# Fitting a helical minibinder to the ATP synthase epsilon chain

A binder for this site on the ATP synthase epsilon chain from Eubacteriales had two kinds of surface to accommodate. The target's helices presented a cluster of positively charged arginines, while its strands mixed hydrophobic and polar side chains. Charged groups need partners to repay the cost of shedding water, whereas nonpolar groups need a matching shape.

Target sequence: MANTFKLKIMTADSVKTDEDAISITVKTIDGKIELLANHADIVINTIPCVTEVVKANGEKEEFFTSKGIIGFKDNKLNFCCNSSERKNEIDIERAKAAKERAEKRLKDENIDTKRAEAALARALTRLELKSK

Starting minibinder, 85 residues: DIIEEIEPPEDYEEIFYKLILETAKKFAKEIVEEADDDGNKKKLDLEEAIKRVFQMFSNALEGFIEDTSDEDLKKFVKELAEFLE

Folding the sequences together gives this model.
Amino acid sequence: MANTFKLKIMTADSVKTDEDAISITVKTIDGKIELLANHADIVINTIPCVTEVVKANGEKEEFFTSKGIIGFKDNKLNFCCNSSERKNEIDIERAKAAKERAEKRLKDENIDTKRAEAALARALTRLELKSK
Amino acid sequence: DIIEEIEPPEDYEEIFYKLILETAKKFAKEIVEEADDDGNKKKLDLEEAIKRVFQMFSNALEGFIEDTSDEDLKKFVKELAEFLE
């Protein structure tokens, strides 16, 4: 039986999952990172990604997660993110419209390029999860 | 001030609450901006977002608070705040 940790994924609106997990894979500014049971205590900033969770039973579950913070301490992982959705919670047409808006802002020399790039990343990530 | 609606706990927890609150304000601003950019029609107003994020962060860090010395707690919270910049 693989070692597990307590995993919570939360947004301001809800707890998206609260379960035992074998692993979680997220994206940081430096690339993807996988966290396993009994990892050393750490705080990580995440960027938009398809977060992959391997549950205690070995099944995989995927979430869209936006910018957030992971705190891992005492074999407990709390992931607080700005937004998170399972595949069936994603409105594909809204995500497509958000992509187009972000692309227009980047072409029109938007004064806040970082905000437009972040919005594009969230839209592309939601569409990625929906296409799976 | 929104923190006046949430009673601070003991003295060293009060310092921690203030740091969480400032972090929650930044996070809540991002939530509101992201919802607008993403076309989310169920928008929280900023004050409600701050309250919910503060509660979420407090719940997420509960184990860190209870098992950590005052000096280690201050260091950890500073590192968390730096990660949010």
């Amino acid at each position: 039986m693989a070692n597990t940790f307590k995993l919570k994924i939360m947004t301001a609106d809800s707890v998206k999952t609260d379960e035992d997990a074998i692993s979680i894979t997220v994206k940081t500014i430096d690339g993807k990172i996988e966290l396993l049971a009994n990892h050393a205590d750490i705080v990580i900033n995440t960027i938009p990604c398809v977060t992959e969770v391997v549950k205690a039973n070995g099944e995989k579950e995927e979430f869209f997660t936006s910018k957030g913070i992971i705190g891992f301490k005492d074999n407990k992982l709390n992931f607080c993110c700005n937004s998170s959705e399972r595949k069936n919670e994603i409105d594909i047409e809204r995500a497509k419209a958000a992509k187009e808006r972000a692309e227009k802002r980047l072409k029109d020399e938007n004064i806040d390029t970082k905000r437009a790039e972040a919005a594009l990343a969230r839209a592309l990530t939601r569409l990625e999860l929906k296409s799976k | 001030d929104i923190i006046e609606e949430i009673e601070p706990p003991e003295d060293y927890e009060e310092i921690f609450y203030k740091l969480i609150l400032e972090t929650a304000k930044k996070f809540a601003k991002e939530i509101v901006e992201e919802a607008d950019d993403d076309g989310n029609k169920k928008k929280l107003d900023l004050e409600e977002a701050i309250k919910r994020v503060f509660q979420m962060f407090s719940n997420a860090l509960e184990g860190f608070i209870e098992d950590t010395s005052d000096e280690d707690l201050k260091k950890f919270v500073k590192e968390l705040a730096e990660f949010l910049e």

All structures and binding outcomes described here were computed rather than measured. In each round, a script mutated the running best, and the variant replaced it only if predicted to be better.

## Round 1: D37K

D37K was predicted to be strongly destabilizing for binding. In binder helix 1, D37 had formed salt bridges with target R105 and R115 and a backbone hydrogen bond to target R101. The lysine variant could not be placed reliably, plausibly because the arginines repelled its positive charge.

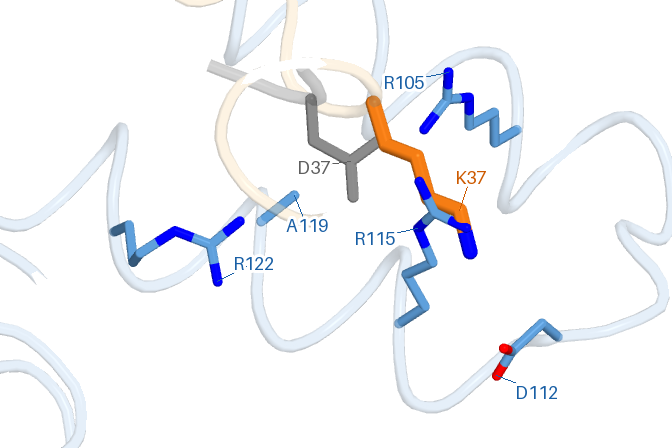
D37K overlaid on the earlier pose near target R105, R115 and R122, with the old side chain gray, the new one orange and target residues blue. Here and below, any dashes link polar atoms that lie close in one sampled model; only those that persist from model to model count as bonds in the text.

## Round 2: D37P/L80I

Incorporating D37P/L80I was expected to reduce affinity sharply. No dependable binding arrangement emerged. Proline removed the carboxylate and may have distorted helix 1, while isoleucine reshaped a helix 3 residue that had rested against target I69. Their effects could not be separated.

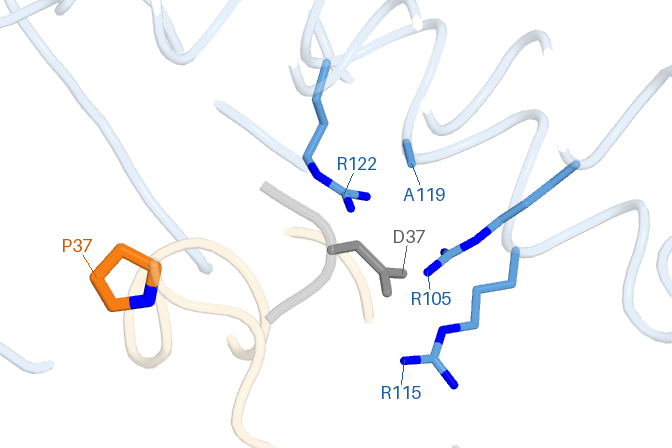
D37P overlaid on the earlier pose near target R105, R115, A119 and R122.

## Round 3: F27M

Introduced into the running best, F27M produced a loss in predicted binding. The helix 1 phenylalanine had lain against target C81 and N82, but methionine found no lasting partner. Binder E30 also lost its hydrogen bond to target N82, and binder E34 its salt bridge to target R122. These losses may have outweighed new contacts elsewhere.

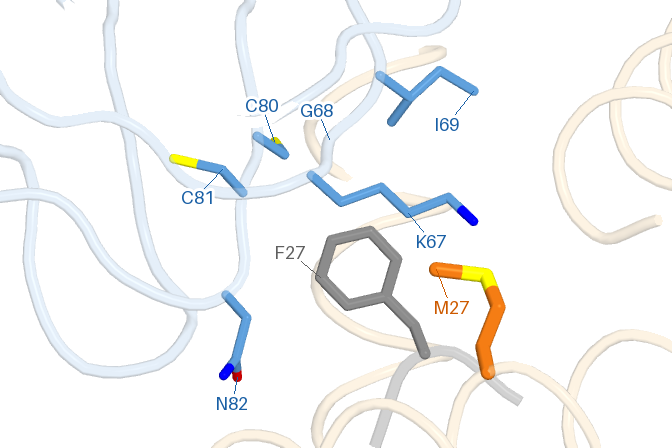
F27M beside target K67, C81 and N82.

## Round 4: D37Q

In the D37Q variant, the modelled interaction was greatly weakened, and the binder's placement became uncertain. Glutamine can form hydrogen bonds but cannot replace the salt bridges to target R105 and R115. Together with D37K, this suggested that position 37 needed negative charge, beyond mere polarity.

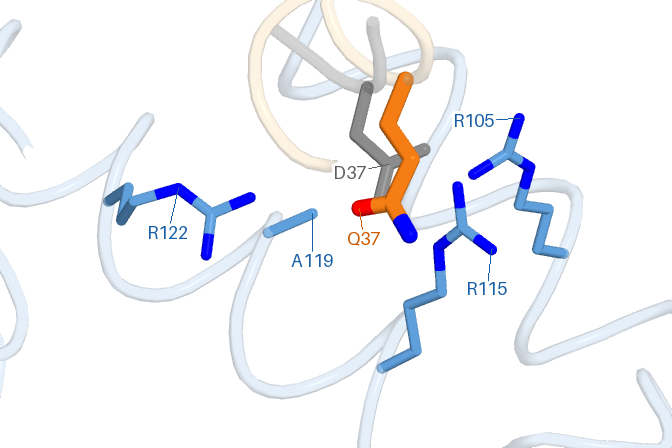
D37Q overlaid on the earlier pose near target R105, R115 and R122.

## Round 5: F76Y

The computed verdict on F76Y was that it stabilized binding. This helix 3 residue kept its contact with target V43 and now reached target D41, while binder F64 gained packing against target I42 and V43. A hydroxyl-tipped ring may have suited this border between nonpolar and polar surface. F76Y was carried forward.

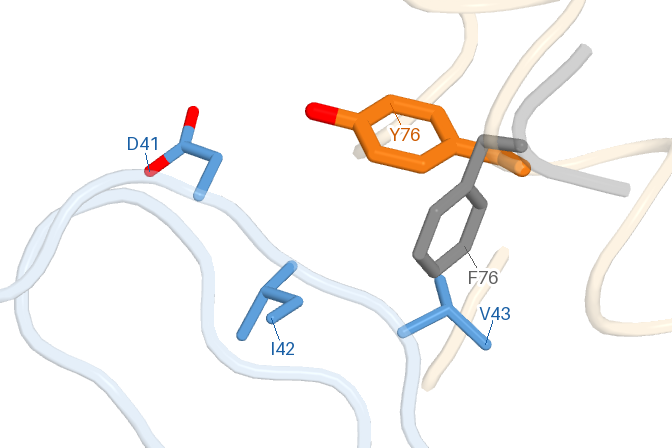
F76Y near target D41, I42 and V43, with the old binder overlaid on the new pose.

## Round 6: L80W

Adding L80W lowered the predicted affinity. Leucine had only grazed target I69 in the running best, and tryptophan packed against it, but binder E79 lost its backbone hydrogen bond to target N45. The large ring may have shifted helix 3.

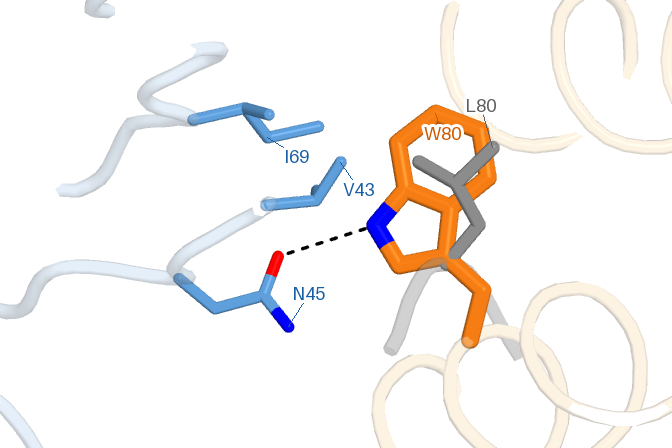
L80W beside target V43, N45 and I69.

## Round 7: F64W

Placed in the running best, F64W caused a large loss in computed binding. In helix 2, F64 had contacted target I42, V43, G71, F72 and K73. Tryptophan reached target D41 but gave up G71 and F72, suggesting that it was too bulky to sit in the same place.

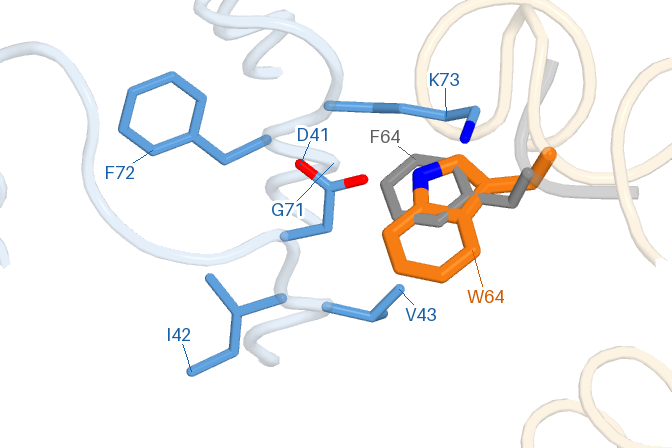
F64W among target D41, I42, V43, G71, F72 and K73.

## Round 8: F27S/E79I

In the F27S/E79I variant, the predicted interaction was strengthened. Serine traded phenylalanine's packing on target G68, C81 and N82 for a hydrogen bond to N82, and binder E30 regained its own bond to that residue. In helix 3, isoleucine kept glutamate's contact with target V43 and backbone hydrogen bond to target N45, perhaps offering the valine a more compatible neighbor. Neither mutation could be credited alone, and both joined F76Y in the running best.

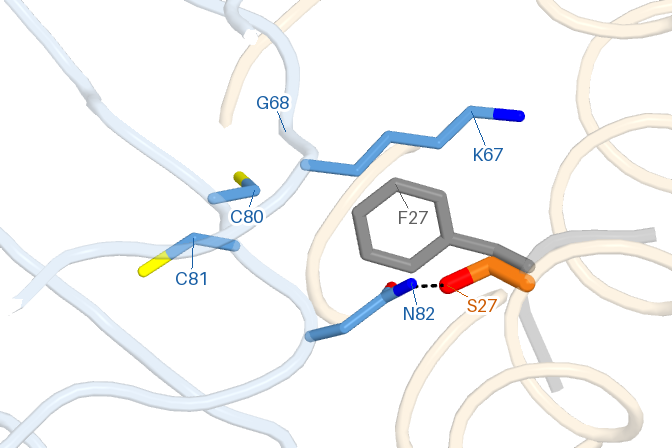
F27S beside target G68, C81 and N82.

## Round 9: S27M/I79M

S27M/I79M was modelled as severely destabilizing for binding. Binder M27 lay against target C81 and N82 without serine's hydrogen bond, while binder M79 kept isoleucine's contacts. Binder F83 lost a backbone hydrogen bond to target K67 and its packing on target G68. Either mutation could have been responsible.

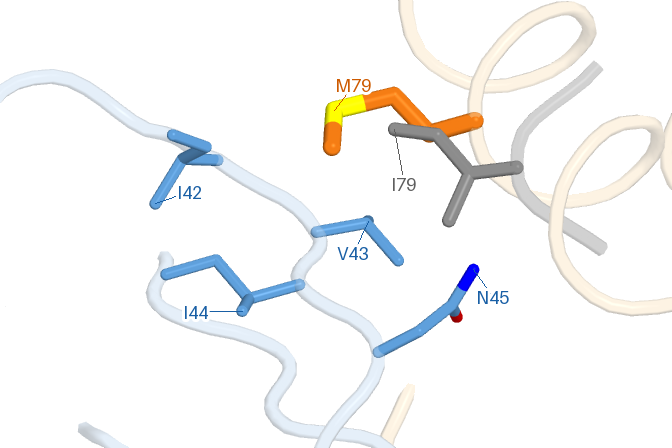
I79M beside target V43, I44 and N45.

## Round 10: E34D/G39Y

Incorporating E34D/G39Y was predicted to cut affinity substantially. The shorter acid in helix 1 retained the salt bridge to target R122 but lost the hydrogen bond to target N82. Tyrosine, in the following loop, settled against target R94, A95 and R126, while binder D38 lost its salt bridges to target R122 and R126. The new packing apparently did not repay the disruption of this polar network.

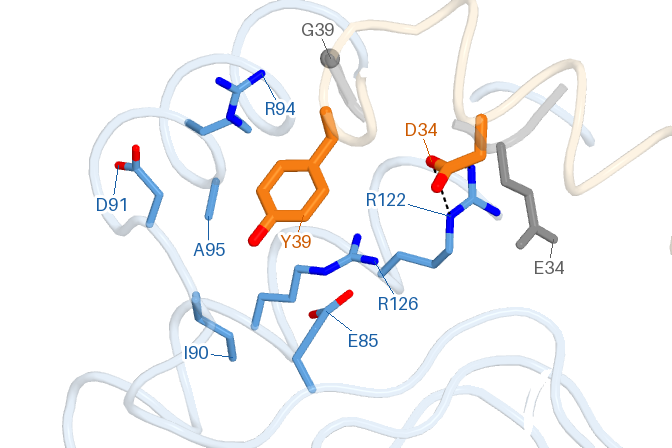
E34D and G39Y near target R94, A95, R122 and R126.

## Round 11: R52K

Introduced into the running best, R52K produced a large loss in modelled binding. The helix 2 arginine had rested on target A12, whereas lysine formed a salt bridge with target D13. Charge was conserved, and the contacts did not explain so great a loss.

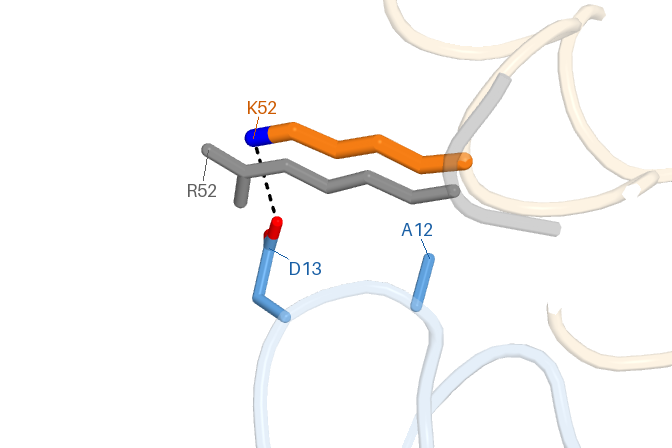
R52K beside target A12 and D13.

## Round 12: S27G/D38E

In the S27G/D38E variant, the computed interaction was much weaker. Glycine lost the hydrogen bond to target N82 and may have loosened helix 1. At that helix's end, E38 preserved the salt bridges to target R122 and R126 and added a backbone hydrogen bond to target R101. The contacts cast more suspicion on glycine, although neither mutation was isolated.

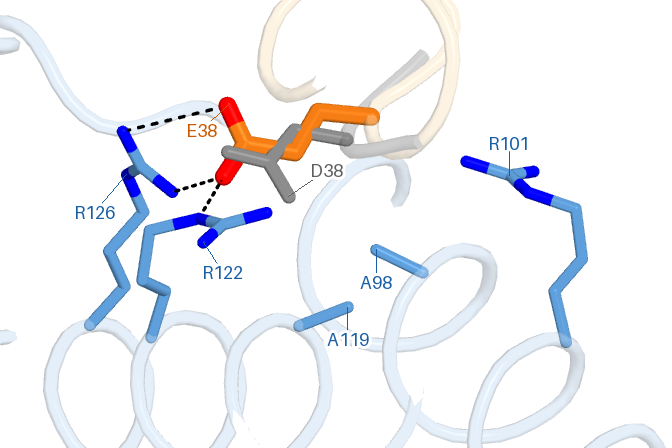
D38E near target R101, R122 and R126.

## Round 13: I31L/F64M

The predicted effect of I31L/F64M was to destabilize binding. In helix 1, leucine touched target N82 as isoleucine had. Methionine kept phenylalanine's partners except target I42. Binder E30 no longer packed against target K67, but new contacts appeared elsewhere, so this round alone revealed no clear cause.

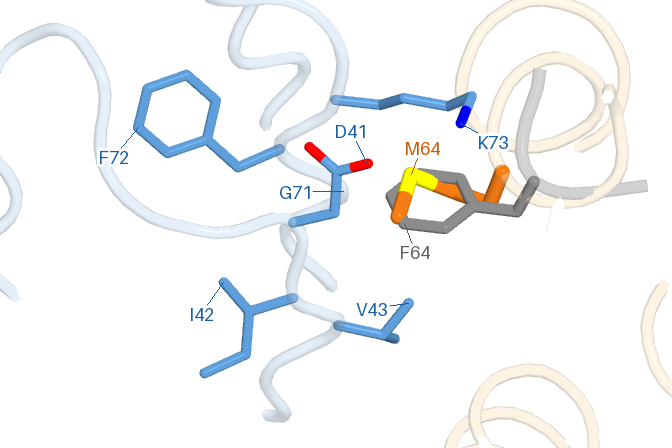
F64M among target I42, V43, G71, F72 and K73.

## Round 14: G39W

Incorporating G39W was expected to reduce affinity greatly. The loop glycine had only brushed target R94 and R101. Tryptophan made a backbone hydrogen bond to R94, but binder E30 and F83 lost contacts with target K67. As with tyrosine, a bulky residue may have constrained a turn that relied on glycine's flexibility.

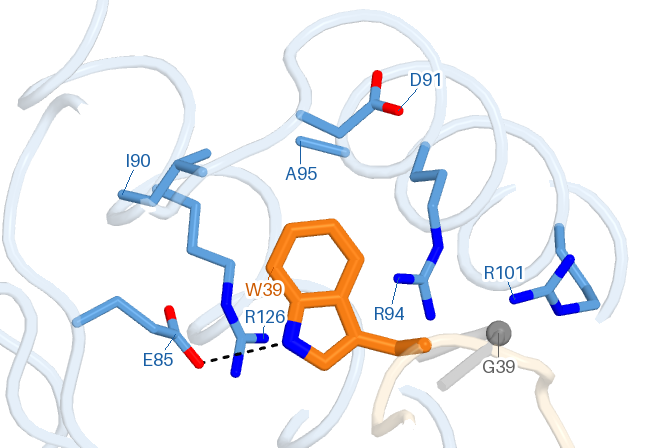
G39W near target R94, A95, R101 and R126.

## Round 15: M56F

In the running best, M56F brought a steep loss in predicted binding. The helix 2 methionine had fitted against target M10, T11 and C80. Phenylalanine kept the first two but touched target A12 instead of C80, suggesting that a rigid ring could not follow the surface as the flexible chain had.

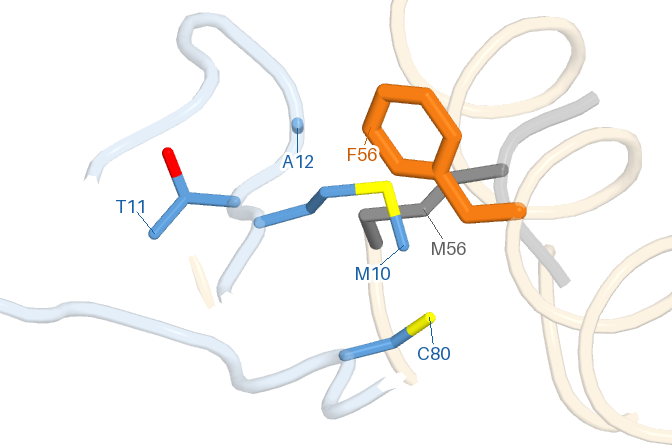
M56F beside target M10, T11, A12 and C80.

## Round 16: R52K/L80W

In the R52K/L80W variant, the modelled interaction was severely weakened. Lysine kept the contact with target A12 and paired with target D13, while tryptophan pressed more fully against target I69. These added contacts did not explain the result, but each mutation had already been unfavorable alone.

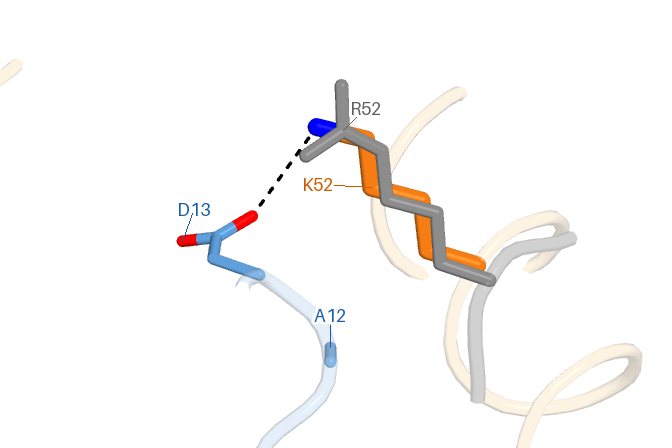
R52K, in the double mutant, beside target A12 and D13.

## Round 17: A60I

A60I was computed to be destabilizing for binding. The helix 2 alanine had sat against target N78, and isoleucine extended to target C80 as well. Binder F64 lost contact with target F72, so the branched side chain may have crowded the helix's approach to the strands.

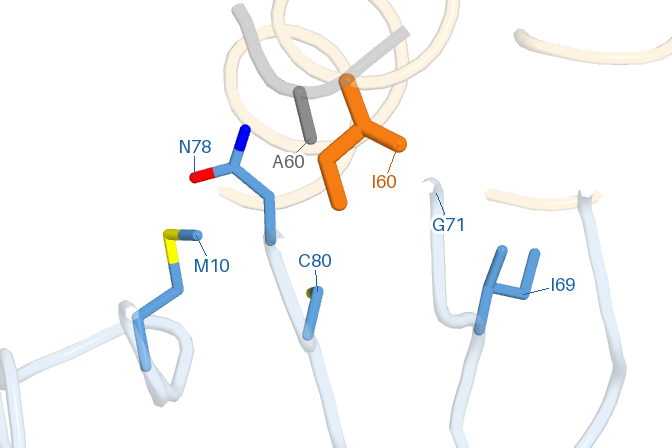
A60I near target G71, N78 and C80.

## Round 18: F64M

Incorporating F64M alone boosted the predicted affinity. Methionine retained packing on target V43, G71, F72 and K73, while binder Y76 took over the contact with target I42. Binder loop residues E66 and T68 gained hydrogen bonds to target K73, the former a backbone bond. A flexible side chain may have allowed these neighbors to settle. F64M was carried forward, and comparison with round 13 implicated I31L in that earlier loss.

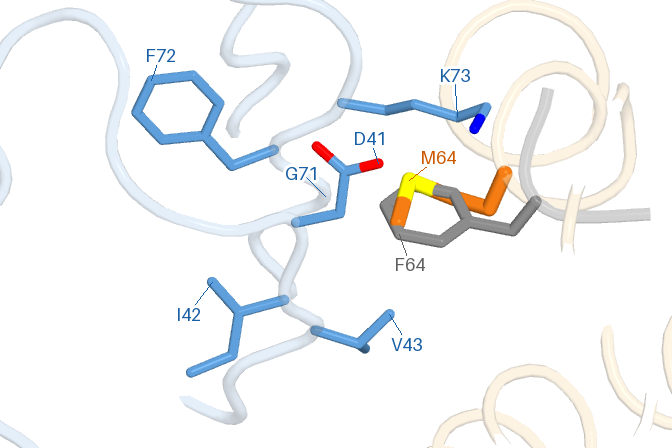
F64M beside target I42, V43, G71, F72 and K73.

## Round 19: T23Y

Introduced into the running best, T23Y produced a large loss in predicted binding. The helix 1 threonine had made no persistent target contact. Tyrosine hydrogen-bonded to target N45 and leaned on target I69, but binder R52, Y76 and I79 lost packing on target A12, I42 and I44, respectively. The ring may have intruded on surface already used by helix 3.

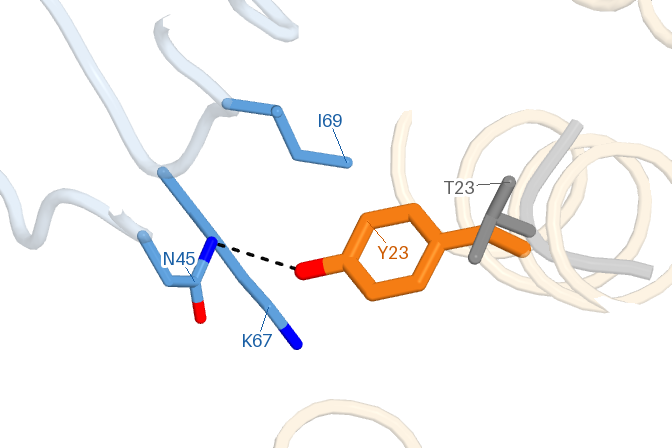
T23Y near target N45, K67 and I69.

## The final design: F27S/F64M/F76Y/E79I

The round 18 variant was the best overall, with predicted binding far better than that of the starting design.

Final sequence: DIIEEIEPPEDYEEIFYKLILETAKKSAKEIVEEADDDGNKKKLDLEEAIKRVFQMFSNALEGMIEDTSDEDLKKYVKILAEFLE

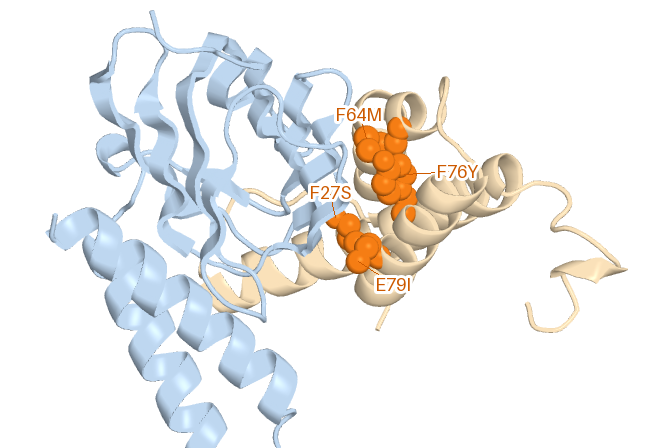
The final complex, with the target pale blue, the binder pale orange and the side chains changed by F27S/F64M/F76Y/E79I as orange spheres.

## What this target wants from a binder

Opposite the target's arginines, the predictions favored acidic residues on helix 1. Binder D37 paired with target R105 and R115, binder E34 with target R122, and binder D38 with target R122 and R126. The evidence was clearest for D37. Nearby, binder S27, E30 and E34 hydrogen-bonded to target N82, beside which isoleucine was preferred to leucine at binder position 31.

Against the strands and adjoining loops, the predictions favored flexible methionines at binder positions 56 and 64, a small alanine at 60, and arginine over lysine at 52. On helix 3, Y76 and I79 covered the surface around target V43, and binder L80 met target I69. The benefit of binder S27 and I79 was seen only as a pair.

The predictions argued against removing the charge at binder position 37, and against introducing bulky aromatic side chains at 23, 39, 56 or 80 or enlarging the ring at 64. Those larger residues made new contacts, but usually at the expense of existing ones.